The binder covers a surface of a putative quinol monooxygenase from Mycobacterium sp. that comprises a helical stretch, a neighbouring strand and the loop leading into that strand. It is a 94-residue minibinder and approaches this surface with its first and third helices. All structures and binding effects described here come from modelling, and none is an experimental observation.

Target sequence: MAANNEVVLIAEATALPGKHDDLRHAFDILVRQTRAEEGVNAFILHEARDKPGHFMLYEVYRDQSAVEAHFATAHFGAIVKALAEFAEGGVPRLTYYTETGS

Starting binder sequence: DEERRRRIREFKRLAFKIYVQFHDLAEAYEKYGSASGVSLDELEEVLRAFEEHIREFEREQRVDKDDPEAREAIRIFRSFYRAMRRAYEKLRRR

Modelled complex:
């Protein structure tokens, strides 16, 4: 039938000094709300072991349409606002990945 | 180089600001309709500004440089544009 259309997205952000807990809280809310989305196959928050306040989200979407649906949610709008206030640079780094099949 | 990386960062910052503007206006309109003080025309103007921001950045990148980071940013924000367009159309049809 069709090839695997899954989209892997890595999102990273580093909290501003003194904003670690605020940013973590915002990400925790995002994770809970994103789990309700049908097209999201994985959405897992990580924190760097040796860099407290540096967060990474491992995100797997059923297809590109599911990515765009996620971007349209109220909770995605909320995290974009939180990043502007609590993250270095005020924006996340978003990178598309392709699974190697290993 | 450093100037190119700064330009990409600036592109992203403004793109996210416009996204937030659209998101807030669309949310208010969805919740309160015309009582929000937000019109569909205003939503479409913000959406158009977002697309023009991407197109302007694209034109700047055509000066004989094929920067993978810039291309990825454009792809990502065109996905944001499609999401915003879809949300706008849903509101317009109500």
């Amino acid at each position: 039938m069709a090839a695997n259309n899954e989209v892997v997205l890595i999102a990273e952000a580093t909290a501003l000094p003194g904003k670690h807990d605020d940013l973590r809280h915002a990400f925790d809310i995002l994770v809970r709300q994103t789990r309700a989305e049908e097209g999201v196959n994985a959405f897992i928050l990580h924190e760097a072991r040796d860099k407290p306040g540096h967060f990474m989200l491992y995100e797997v979407y059923r297809d590109q349409s599911a990515v765009e649906a996620h971007f349209a949610t109220a909770h995605f709008g909320a995290i974009v606002k939180a990043l502007a206030e609590f993250a270095e640079g005020g924006v996340p780094r978003l990178t598309y990945y392709t699974e190697t099949g290993s | 180089d450093e100037e190119r990386r700064r330009r990409i960062r600036e592109f992203k910052r403004l793109a996210f600001k416009i996204y937030v503007q659209f998101h807030d206006l669309a949310e208010a309109y969805e919740k309160y309709g015309s009582a929000s003080g937000v019109s569909l025309d205003e939503l479409e103007e913000v959406l158009r500004a977002f697309e023009e921001h991407i197109r302007e950045f694209e034109r700047e990148q055509r000066v004989d440089k094929d920067d993978p980071e810039a291309r990825e940013a454009i792809r990502i924000f065109r996905s944001f544009y499609r999401a915003m367009r879809r949300a706008y159309e849903k509101l317009r049809r109500r």

Each candidate carries one edit to the binder and is compared with the baseline, the best design up to that point.

I76L, in helix 3, is predicted to be advantageous. Isoleucine lies against target L94 and Y96, and leucine keeps both while also reaching target F71, although binder F80 loses contact with target L94. Moving the branch point away from the backbone probably fits this hydrophobic patch better, and leucine also favors helices. I76L enters the baseline.

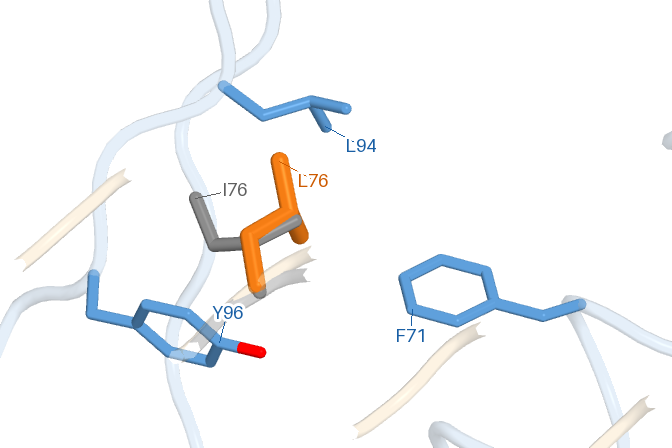
I76L beside target F71, L94 and Y96, with the old side chain in gray, the new one in orange and target residues in blue. The close-ups each come from a single predicted structure, whose polar contacts are dashed; the discussion ignores those that don't recur across predictions.

For S79R, also in helix 3, predicted affinity is much lower. Serine hydrogen-bonds to target Q64 and Y96 and rests against F71. Arginine keeps those bonds but loses F71, and binder E72 draws away from target T95. The long side chain may be too bulky for the site.

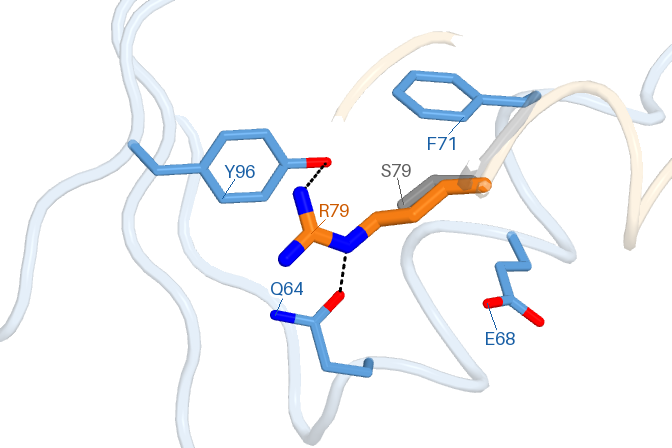
S79R with target Q64, E68, F71 and Y96.

H23R, in helix 1, is predicted to be damaging. Histidine sits against target A74 and G77, whereas arginine exchanges these contacts for a hydrogen bond to the backbone of target A72. Elsewhere, binder E69 gains a salt bridge to target R93, and binder K12 comes close to that same positive charge. The shallow surface formed by alanine and glycine may suit a shorter, uncharged side chain.

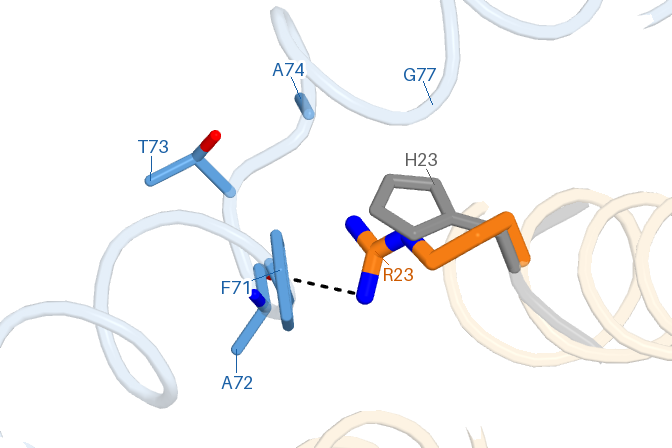
H23R with target F71, A72, T73, A74 and G77.

F16Y, in helix 1, gives higher predicted affinity and is carried forward. Both rings cover target V80, V91 and P92, and the added hydroxyl shows no hydrogen bond to the target. Binder Y19 gains one to the backbone of target G77, but the contacts at position 16 itself do not explain the improvement.

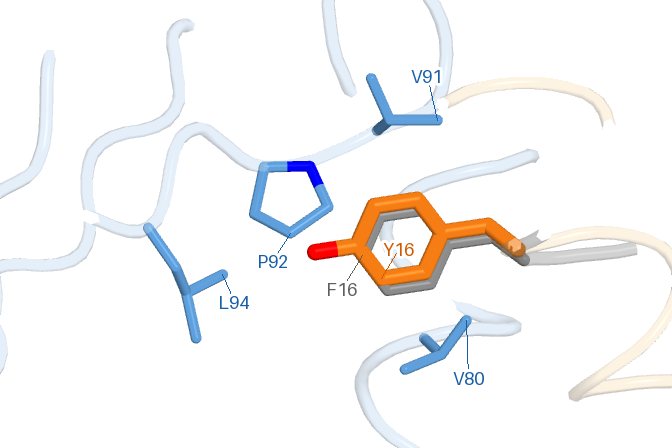
F16Y with target V80, V91, P92 and L94.

H23L is predicted to be tolerated. The histidine contacts with target A74 and G77 give way to a light brush against F71, A72, T73 and G77. Meanwhile, binder R13 meets target V91, binder Y19 meets target F71, and binder E72 pairs with target R93. Close contact at position 23 thus seems dispensable, which suggests that arginine suffers from its length or charge. The baseline keeps histidine.

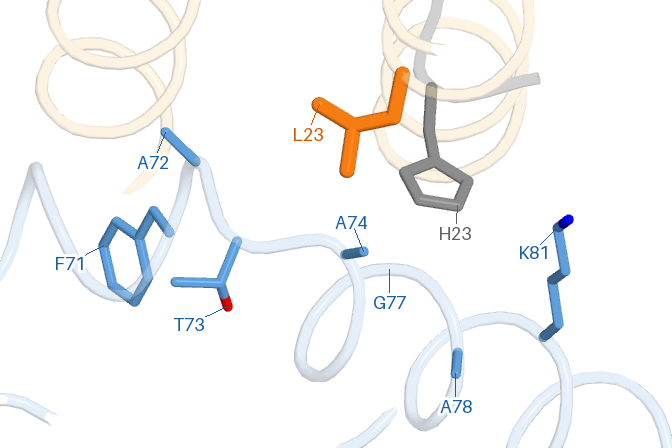
H23L with target F71, A72, T73, A74, G77, A78 and K81.

R82P, in helix 3, is predicted to be severely damaging. Proline still touches target E68 but cannot form the salt bridge that arginine makes. Binder Y19 also loses its hold on target G77 and V80, while binder K12 gains contact with target V91. Proline lacks the amide hydrogen that a helix needs, so a distortion may be spreading across the interface.

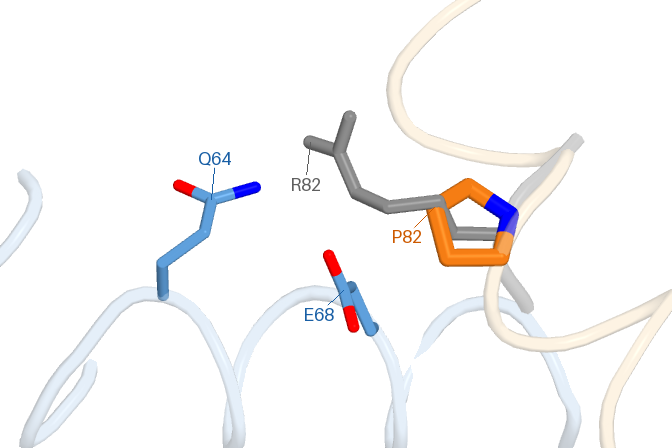
R82P with target Q64 and E68.

With E72N, in helix 3, predicted affinity is higher. Glutamate only grazes target T95 and Y96 in the baseline, whereas asparagine lies against T95 and hydrogen-bonds to the backbone of L94 and Y96. Its short amide can both donate and accept hydrogen bonds, which probably suits the exposed edge of the target strand. E72N joins I76L and F16Y in the baseline.

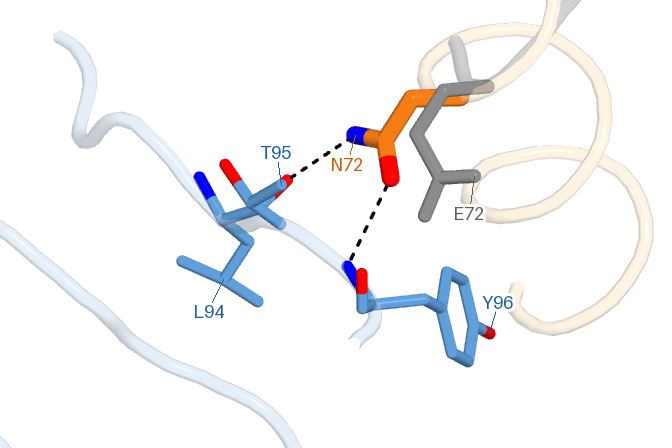
E72N with target L94, T95 and Y96.

K12E, in helix 1, leaves predicted affinity about the same and is not kept. Lysine places a positive charge near target R93, and glutamate makes only marginal contact there, with no salt bridge. Binder R9 now approaches R93, so one repulsion may simply replace another.

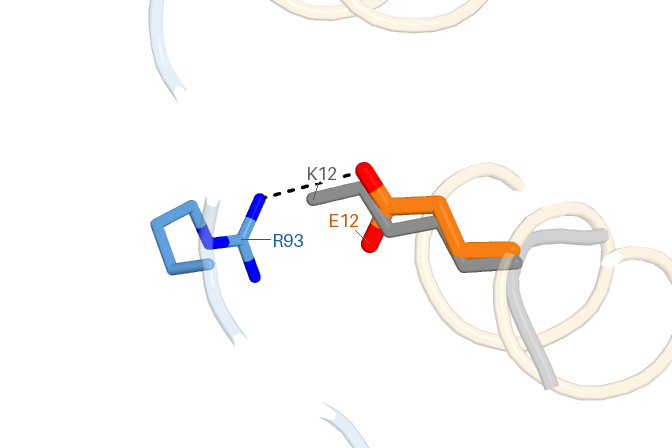
K12E with target R93.

Predicted affinity is far lower with S79N. Asparagine retains the hydrogen bond to target Q64 and the contact with F71 but loses the bond to Y96. Binder Y19 and N72 also lose close contact with target G77 and T95, respectively, and binder K12 moves away from target R93. Arginine and asparagine preserve different parts of the serine's interactions yet both fare poorly, which points to a need for small size.

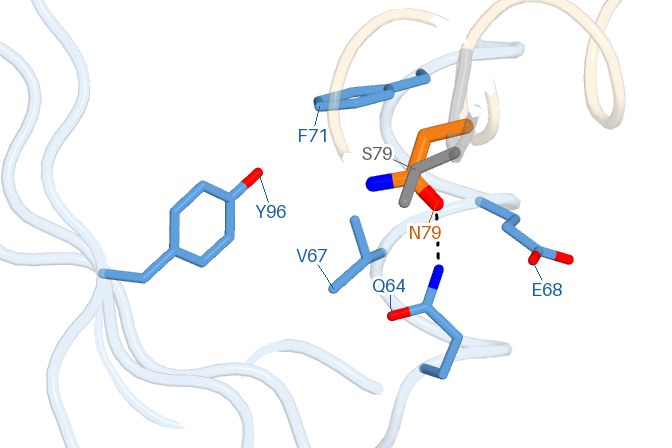
S79N with target Q64, V67, E68, F71 and Y96.

R86K, in helix 3, is predicted to be tolerated. Lysine forms the same salt bridge to target E68 as arginine, so either positive group appears adequate. Arginine stays in the baseline.

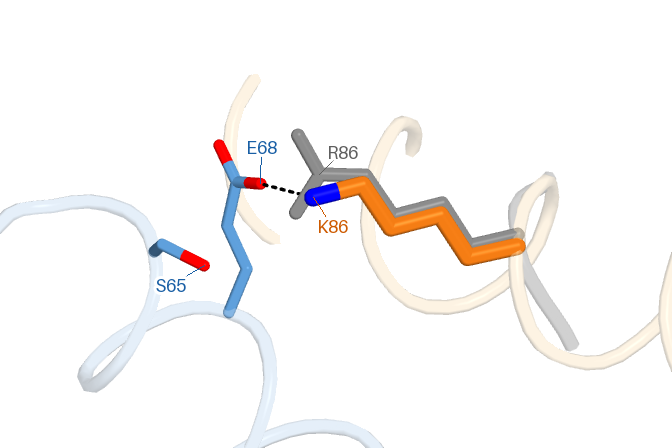
R86K with target S65 and E68.

L76M lowers predicted affinity. Methionine keeps the leucine contacts with target F71, L94 and Y96 and adds T95, so lost contacts do not account for the result. Its flexible, unbranched chain may fill the patch less snugly or cost more to hold in place.

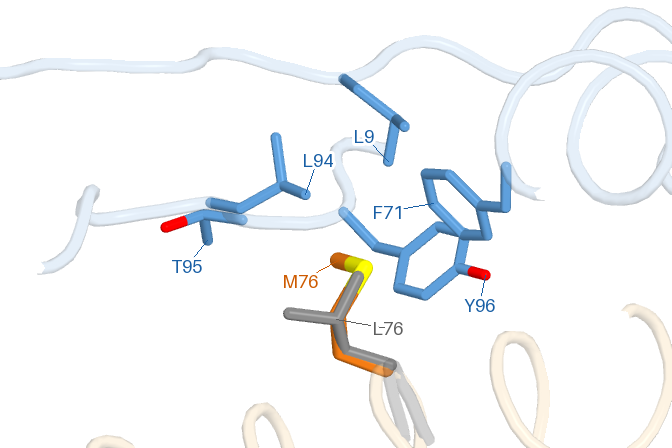
L76M with target L9, F71, L94, T95 and Y96.

Y19S, in helix 1, is predicted to be damaging. Tyrosine spreads across target F76, G77 and V80 and hydrogen-bonds to the backbone of F71, whereas serine only just reaches V80. Binder H23 takes over the bond to F71, but this apparently cannot make up for the surface that the ring covers.

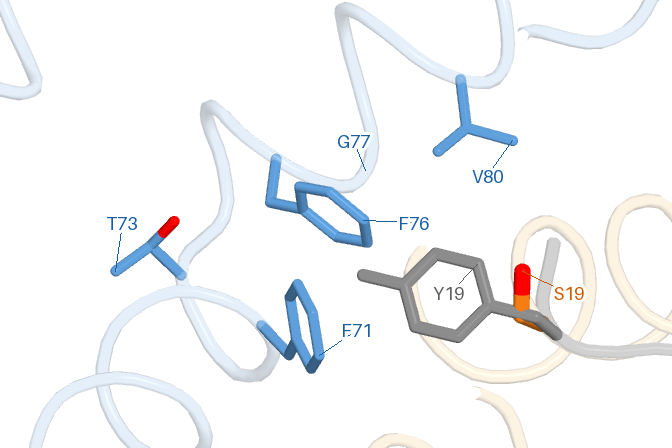
Y19S with target F71, T73, F76, G77 and V80.

R13Q, in helix 1, has no clear effect on predicted affinity and is not adopted. Glutamine preserves the hydrogen bond from arginine to the backbone of target G89 and adds contact with V91. A neutral donor seems to serve this loop as well as a charged one.

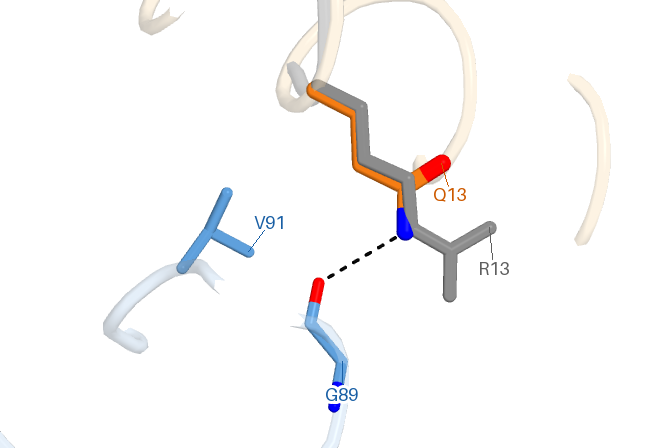
R13Q with target G89 and V91.

Y16T is predicted to be tolerated. Threonine keeps the tyrosine contacts with target V91 and P92 but not V80. Binder V20 also loses target V80, binder K12 and E69 leave target R93, and binder F80 gains target P92. An aromatic ring therefore appears unnecessary here. Threonine and tyrosine share a hydroxyl that phenylalanine lacks, although no contact shows a role for it. The baseline retains tyrosine.

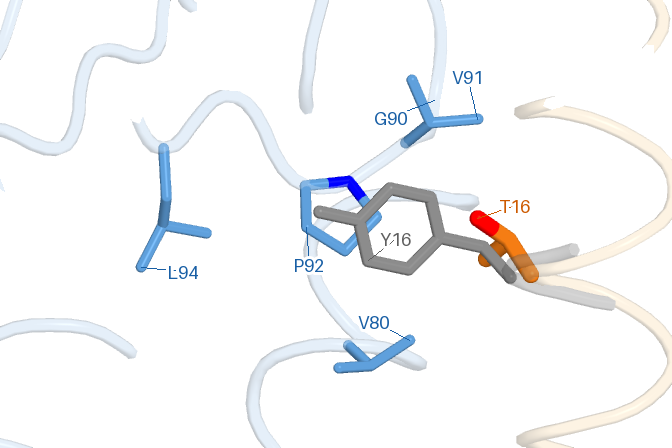
Y16T with target V80, G90, V91, P92 and L94.

With V20D, in helix 1, predicted affinity is essentially unchanged. Valine touches target V80 and K81, while aspartate gives up V80 and forms a salt bridge with K81. The charge pair plausibly offsets the lost hydrophobic contact, and valine remains in place.

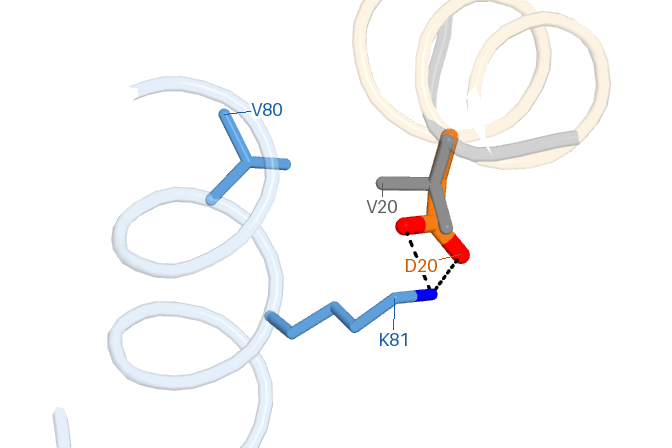
V20D with target V80 and K81.

For R86P, predicted affinity is lower. The salt bridge to target E68 disappears, and proline makes no lasting contact with the target. Since lysine is tolerated here, the cost probably reflects the missing charge, strain in helix 3, or both.

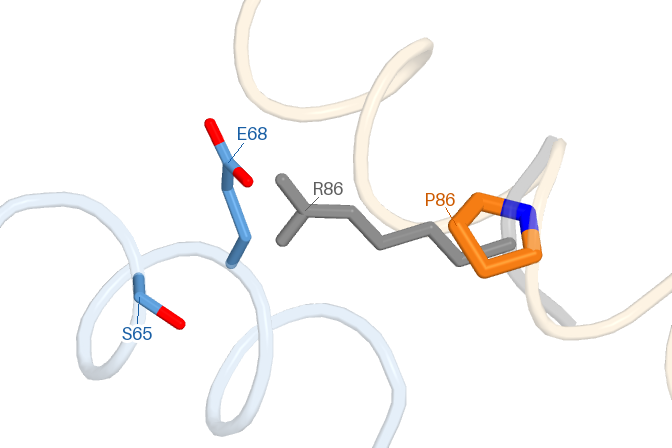
R86P with target S65 and E68.

L76K is predicted to be strongly damaging. Lysine touches target L94 and hydrogen-bonds to its backbone, but abandons the leucine contacts with F71 and Y96. Binder N72 loses its own bond to L94, and binder K12 and E69 move away from target R93, while binder F80 regains L94. A charged group is probably costly in this hydrophobic patch and may compete with N72 for the strand backbone.

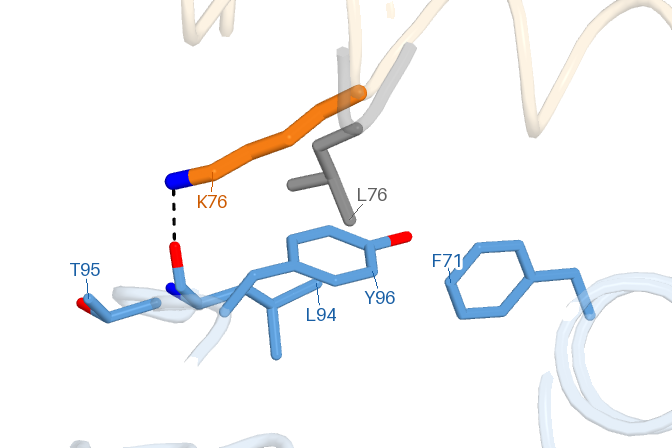
L76K with target F71, L94, T95 and Y96.

A83Y, in helix 3, gives much lower predicted affinity. Alanine fits against target E68 and F71, but with tyrosine the complex cannot be modelled reliably, so no new contacts can be assigned. A likely explanation is that the ring has no room where the binder and target helices meet.

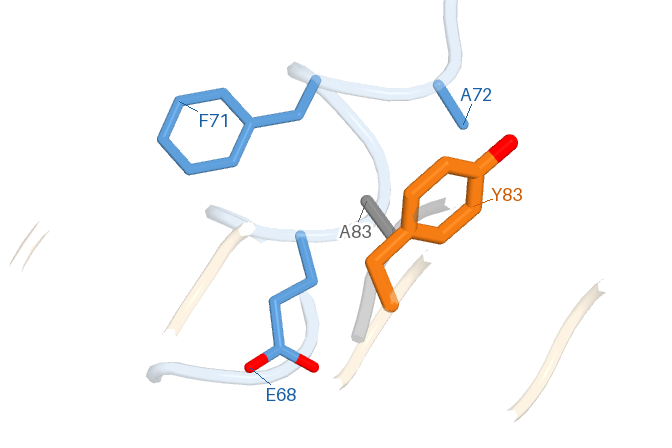
A83Y with target E68, F71 and A72.

The best design overall is F16Y/E72N/I76L. Its predicted affinity is much higher than that of the starting binder, and its interface is modelled with confidence.

Final binder sequence: DEERRRRIREFKRLAYKIYVQFHDLAEAYEKYGSASGVSLDELEEVLRAFEEHIREFEREQRVDKDDPEARNAIRLFRSFYRAMRRAYEKLRRR

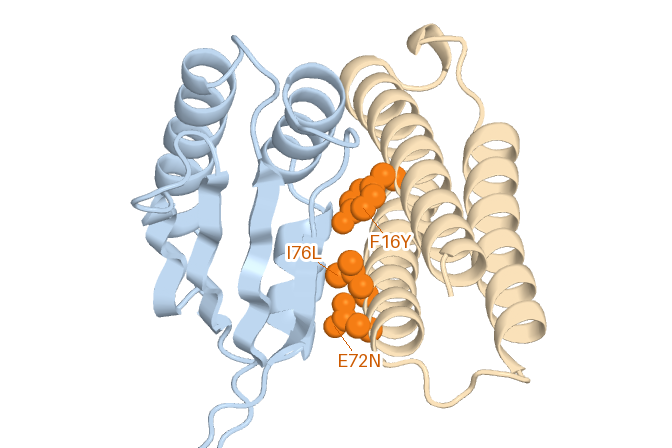
The final complex, with the target in pale blue, the binder in pale orange and the side chains that differ from the start as orange spheres.

The predictions favor a binder that covers the hydrophobic surface around target F71, F76, V80, L94 and Y96 with closely matched side chains. On helix 3, leucine is preferred at binder position 76 over isoleucine, methionine and especially lysine, and asparagine at 72 provides hydrogen bonds to the target strand backbone. Small residues are favored at 79 and 83, where serine and alanine lie against target F71. Arginine or lysine at 86 complements target E68. On helix 1, the large ring of Y19 is preferred to serine, and position 16 favors tyrosine over phenylalanine, with threonine about equal to tyrosine. Binder D24, R75 and F80 also contact the target but are not varied, so their requirements remain open.

Binder positions 12, 13 and 20 accept the substitutions tried, and 23 accepts leucine, without a predicted gain. The predictions argue against extra bulk at 79 or 83, a buried charge at 76, arginine at 23, and proline at 82 or 86 in helix 3.